A tyrosine flanked by a methionine and a phenylalanine marked the binding site on the target, a UrcA family protein from Pseudoalteromonas. The site was largely helical, with charged and polar side chains among its hydrophobic patches. The binder was a three-helix miniprotein of 81 residues. Every structure and every effect on binding described here was computed, not measured.

Target sequence: MKKMIILIASVISIGYYLNAKASQSSFKKETEVKTFSDIYYKIETSSVSIDEIIIGATEFALTMCADRSYQEALGNTVQSCNHHFKMTKDRCASYLIKNSQRFYKDKTKVTLLTERFINCVS

Starting binder: SKAERKLARKLVKALVRIHREMMEVLKNGGSPEDIVPYVIMLERILKQLMKLLEALEDSGDEEDAAFADAAIEYVKANRPN

At the start, the binder's second helix supplied most of the interface. Its Val36, Pro37, Ile40, Met41 and Ile45 lay across the target's Phe36, Phe60, Met64 and Tyr70. The first helix reached the target's Asp67, Ser69 and Ala73, and the third met the target's N-terminal segment. Each variant was compared with the parent sequence, meaning the best design up to that point.

The first variant carried K10L, in the binder's first helix, and predicted binding worsened. Lys10 had rested against the target's Ala73, whereas the leucine variant could not be placed reliably on the target. Leucine should also suit an alanine neighbour, so the old contact did not explain the loss.

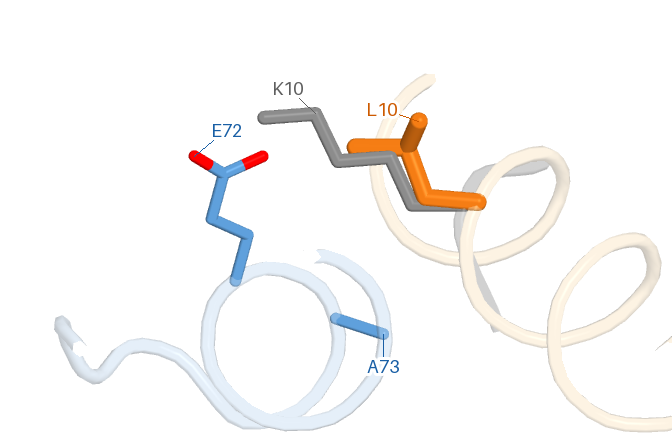
K10L laid onto the parent's pose near target Glu72 and Ala73, with the old side chain in gray, the new one in orange and target residues in blue. These views use one predicted model apiece and draw its polar contacts as dashes; the text follows the consensus of the predictions, so the two can differ.

Versus the parent sequence, L46F in the second helix was predicted to bind about equally well. Leu46 had touched the target's Ile8 and Val11, and phenylalanine kept only Ile8. Elsewhere, binder Arg44 gained a contact with target Met64. The ring seemed to be tolerated without adding useful packing, and leucine stayed.

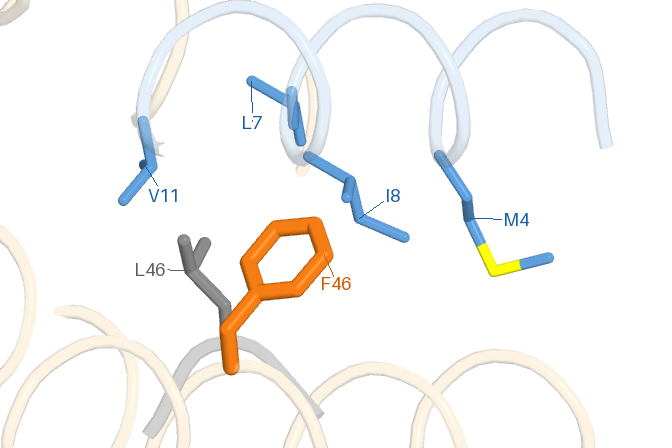
L46F beside target Met4, Leu7, Ile8 and Val11.

For the I40Y variant, modelled binding to the target deteriorated. Ile40, midway along the second helix, had sat against the target's Phe60, and with tyrosine there was no dependable model of the complex. A larger ring with a polar tip may have fitted this hydrophobic spot poorly. The edit was dropped.

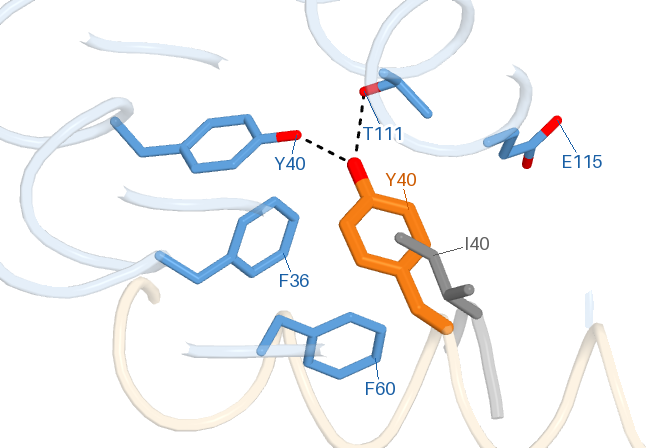
I40Y among target Phe36, Tyr40, Phe60, Thr111 and Glu115.

In this binder, R17Y, I40M and R44Y together reduced predicted binding. Arg17, in the first helix, had formed a salt bridge with target Asp67 and a hydrogen bond to target Ser69. In the second helix, Ile40 had met target Phe60, and Arg44 had hydrogen-bonded to target Asn119. The variant's placement was uncertain. Losing the arginines' polar contacts was a plausible cause, but no single edit could be blamed, and none was kept.

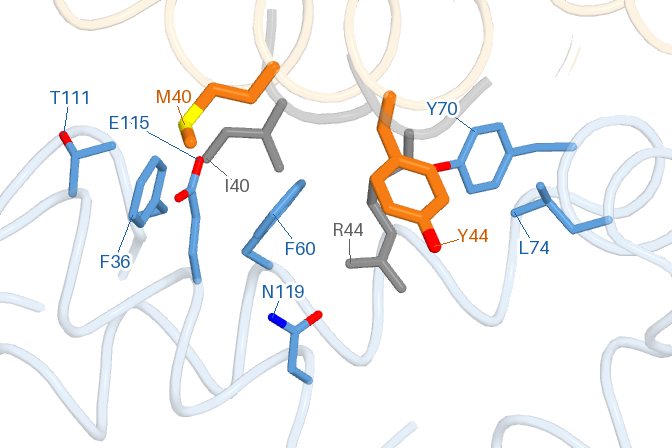
R44Y and I40M laid onto the parent's pose, with target residues including Phe36, Phe60, Tyr70 and Asn119.

With E33N, near the start of the second helix, the computed verdict was a large improvement in binding. Glu33 had lain against the target's Tyr40 and Tyr41 and formed a salt bridge with its Lys107, but had also sat close to the negative charge of its Glu44. Asparagine kept both tyrosine contacts, hydrogen-bonded to Glu44 and Lys107 alike, and added a backbone hydrogen bond with target Ser37. The binder's Asp34 also settled against target Tyr41. A neutral amide can both donate and accept hydrogen bonds, which probably let it serve two oppositely charged neighbours without repelling either. This variant became the parent sequence.

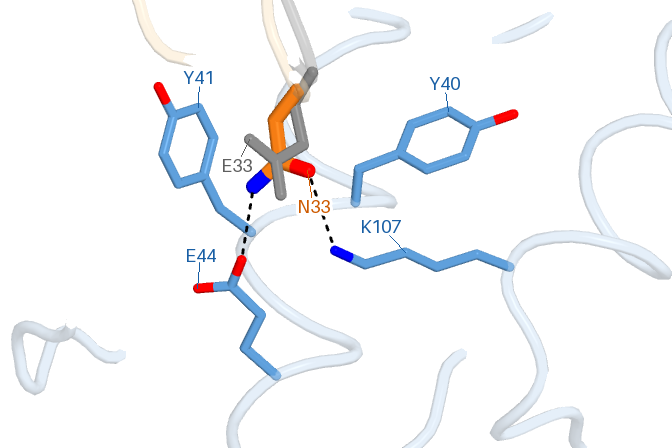
E33N with target Tyr40, Tyr41, Glu44 and Lys107.

Against that new parent, P32A was expected to bind about as well. At the beginning of the second helix, proline and alanine both touched the target's Asn19 and Ala22. A small side chain apparently sufficed there, and the edit was not taken up.

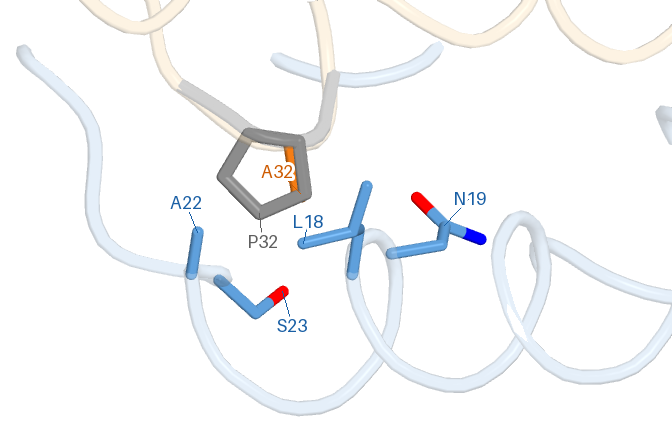
P32A near target Leu18, Asn19, Ala22 and Ser23.

For the variant combining D34Q and D69N, predicted binding weakened. Asp34, in the second helix, had both hydrogen-bonded to and leaned on target Tyr41, which glutamine only grazed. Asp69, in the third helix, had made a salt bridge with target Lys3, while asparagine found no lasting partner. Binder Asn33 also lost its backbone hydrogen bond with target Ser37. Either edit could have been responsible, and both aspartates stayed.

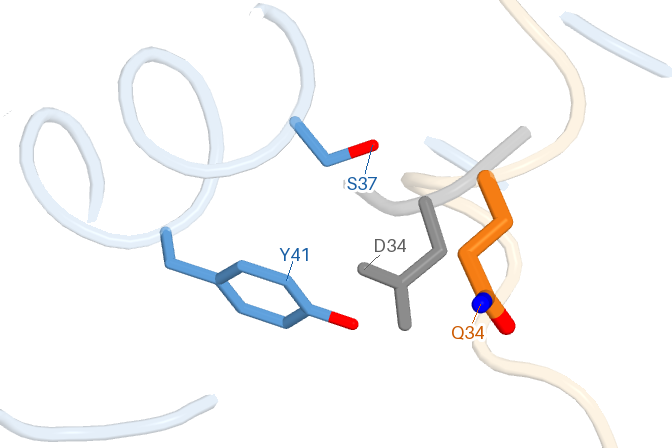
D34Q beside target Ser37 and Tyr41.

In the binder's C-terminal loop, P80G left computed binding essentially unaltered. Neither proline nor glycine held a consistent contact with the target, so any added flexibility probably mattered little to the interface. The parent sequence was retained.

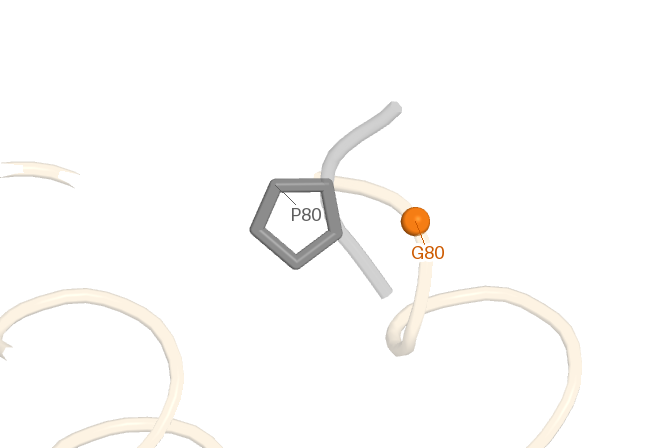
P80G, with the parent binder laid onto the variant's pose and no target residue close enough to draw.

With E43N in the second helix, predicted binding held steady. Glu43 had been near the like-charged Glu115 of the target. Asparagine removed that pairing but merely brushed target Val11. Unlike the same substitution at binder position 33, it made no new hydrogen bonds, which may be why it brought no gain. The edit was set aside.

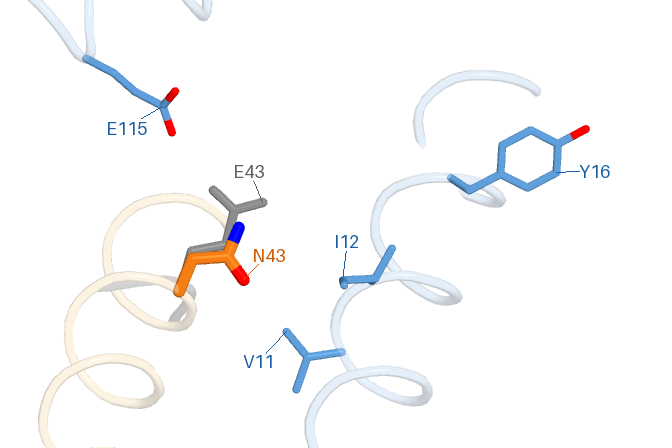
E43N with target Val11, Ile12, Tyr16 and Glu115.

Versus the parent sequence, a variant with L7M, V36R and E54D was predicted to bind far worse. Binder Leu7 had touched target Ala73, binder Val36 had nestled against target Phe36 and Tyr40, and binder Glu54 had only skimmed target Met4. No trustworthy arrangement of the complex emerged afterwards. A long, charged arginine against two aromatic rings was the likeliest difficulty, although it was never tested alone. All three edits were discarded.

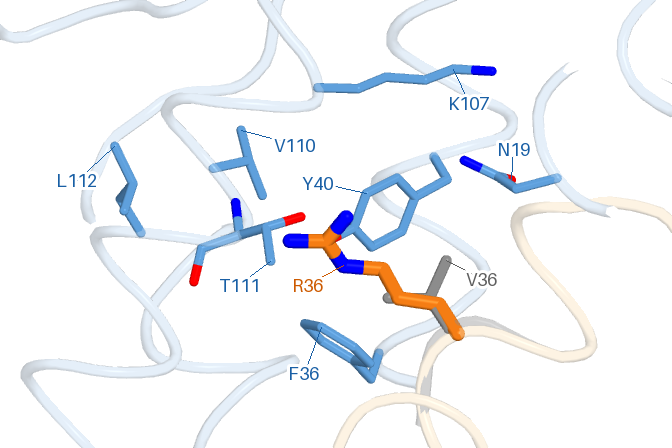
V36R laid onto the parent's pose, with target residues including Phe36, Tyr40, Lys107 and Thr111.

For the variant with L7Q and I45L, modelled binding improved. In the first helix, Leu7 had simply rested on target Ala73, whereas glutamine hydrogen-bonded to the backbone of target Glu72 and Ala73. In the second helix, Leu45 kept isoleucine's contact with target Tyr70 and also reached target Leu74. The binder shifted, bringing its Val12, Val16 and Phe67 onto the target's Met4, Leu7 and Met1, respectively. Meanwhile binder Ile18 left target Tyr70, and binder Met50 left target Met4 and Ile8. The gain could have come from the hydrogen bonds, the repacking or both, and the two edits were carried forward together.

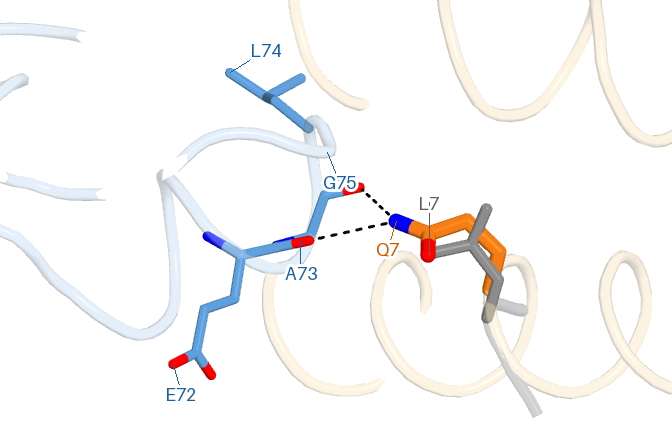
L7Q beside target Glu72, Ala73, Leu74 and Gly75.

In the binder's first helix, K10F, L11W and R17E together sharply reduced predicted binding. Lys10 and Leu11 had both met target Ala73, and Arg17 had engaged target Asp67 and Ser69. The variant had no convincing bound position. Glutamate would be expected to repel Asp67, and the two large rings may have crowded the surface around Ala73, but these effects could not be separated. The parent sequence stood.

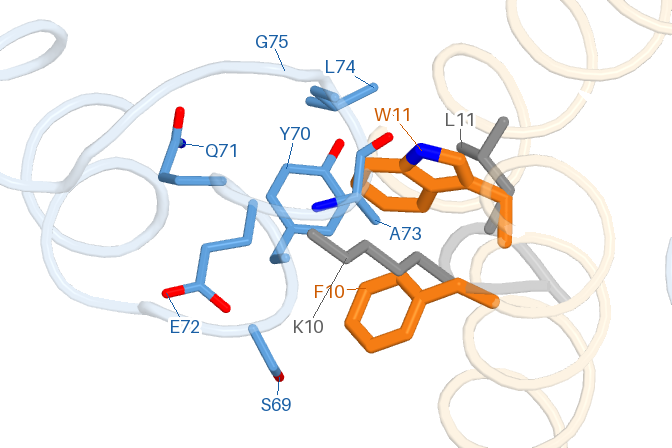
K10F and L11W laid onto the parent's pose, along target residues Ser69 to Gly75.

The computed verdict on M23R, I40V and L45H was much weaker binding. Met23, in the first helix, had made only glancing contact with target Ile14. In the second helix, Ile40 had fitted against the target's Phe36, Phe60 and Thr111, and Leu45 against its Tyr70 and Leu74. The new complex was too uncertain to read. Shortening one hydrophobic side chain and making another polar may have undermined the central packing, though the arginine could also have contributed. None of these edits was kept.

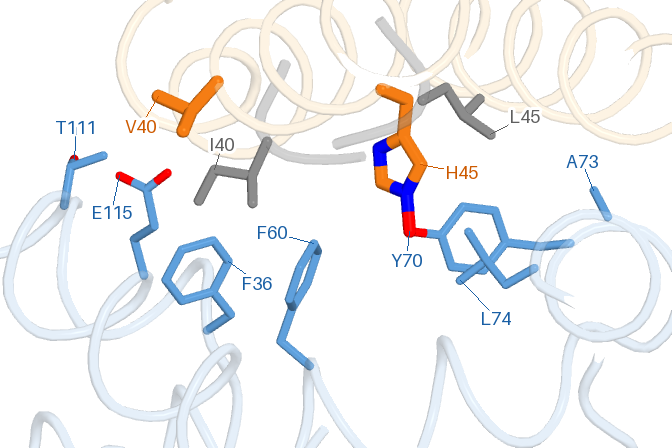
I40V and L45H with target residues including Phe36, Phe60, Tyr70 and Leu74.

Compared with the parent sequence, the combination of L11V, M22K and P32A was predicted to bind better. In the first helix, Val11 kept leucine's contact with target Ala73, while Lys22 gave up methionine's contact with target Ile14. In the second, Ala32 lost proline's contact with target Ala22. The pose moved, and the binder's Val12, Val16 and Ile35 came away from the target's Met4, Leu7 and Leu18. These losses did not explain the improvement. P32A alone had been neutral in an earlier parent, hinting that the other edits or the combination mattered. All three entered the parent sequence.

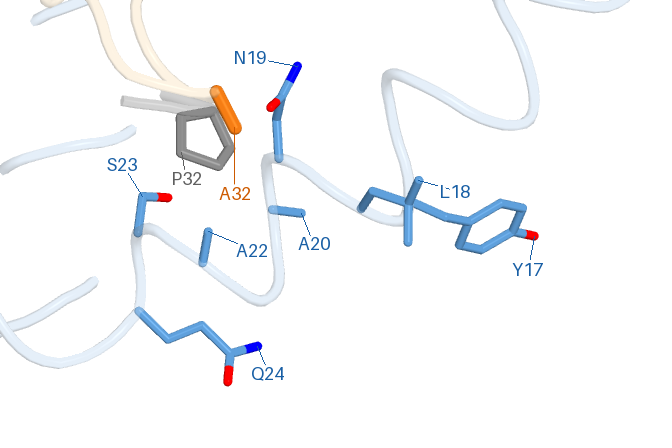
P32A with target residues including Tyr17, Leu18, Asn19 and Ala22.

For the variant with K10L, L45M and R79M, predicted binding persisted about unchanged. Binder Leu10 lay against target Glu72 and Ala73, which lysine had scarcely reached in this parent. Binder Met45 added target Ala73 and Leu74 to leucine's contact with target Tyr70, and a shift in pose returned binder Ile18 to that tyrosine. Position 79, in the binder's terminal loop, had no stable partner before or after. The extra contacts brought no net benefit, so the edits were left out. K10L, unfavorable alone in the starting binder, was nonetheless tolerated in this setting.

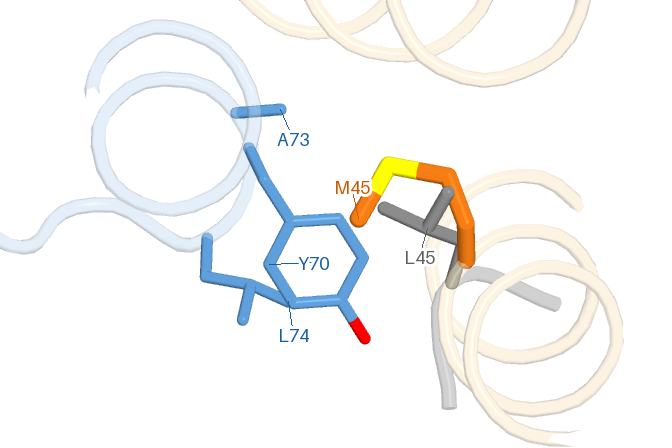
L45M against target Tyr70, Ala73 and Leu74.

In the same terminal loop, R79V boosted predicted binding. Neither arginine nor valine made a lasting contact with the target. The binder repositioned, however, so that its Ala32, Ile35 and Val39 met the target's Lys21, Tyr17 and Ile14, respectively. The benefit was presumably indirect, and the contacts did not show how the loop edit caused the move. R79V was kept.

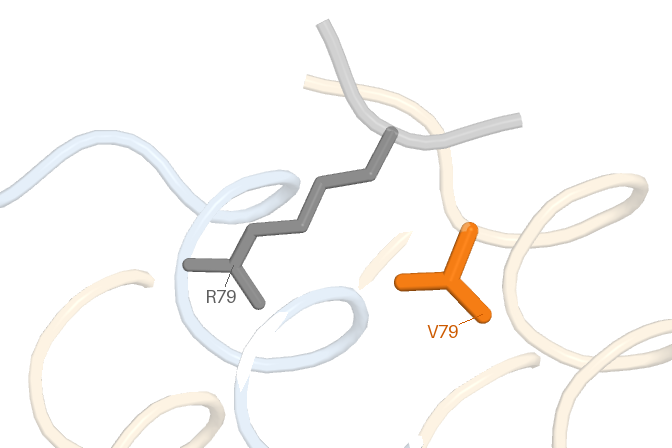
R79V, with the parent binder laid onto the variant's pose and no target residue near enough to draw.

That variant was the best design overall. It carried L7Q, L11V, M22K, P32A, E33N, I45L and R79V, had a confidently modelled interface, and was predicted to bind far better than the starting binder.

Final binder: SKAERKQARKVVKALVRIHREKMEVLKNGGSANDIVPYVIMLERLLKQLMKLLEALEDSGDEEDAAFADAAIEYVKANVPN

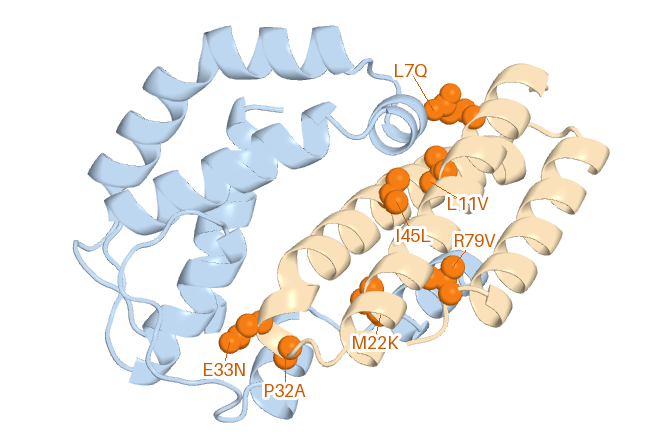
The whole final complex, with the target in pale blue, the binder in pale orange and side chains that differ from the start as orange spheres.

Taken together, the predictions favored a second helix with moderately sized hydrophobic side chains, Val36, Pro37, Ile40, Met41 and Leu45, over the target's Phe36, Phe60, Met64 and Tyr70. The clearest single preference was a neutral amide at binder position 33, hydrogen-bonding to both Glu44 and Lys107 of the target. Polar contacts surrounded the core, joining binder Arg17 to target Asp67 and Ser69, binder Asp34 to target Tyr41, binder Arg44 to target Asn119 and Ser122, binder Asp69 to target Lys3, and binder Gln7 to the target backbone at Glu72 and Ala73. These five positions were edited only in combinations, so their individual worth remained uncertain. Valine was preferred to arginine at binder position 79, despite having no steady contact of its own.

The predictions disfavored a negative charge beside target Glu44 and a tyrosine at binder position 40. They also went against combinations that put charged or polar residues at binder positions 36 or 45, replaced its Arg17, neutralized its Asp34 and Asp69, or set large aromatic rings beside target Ala73.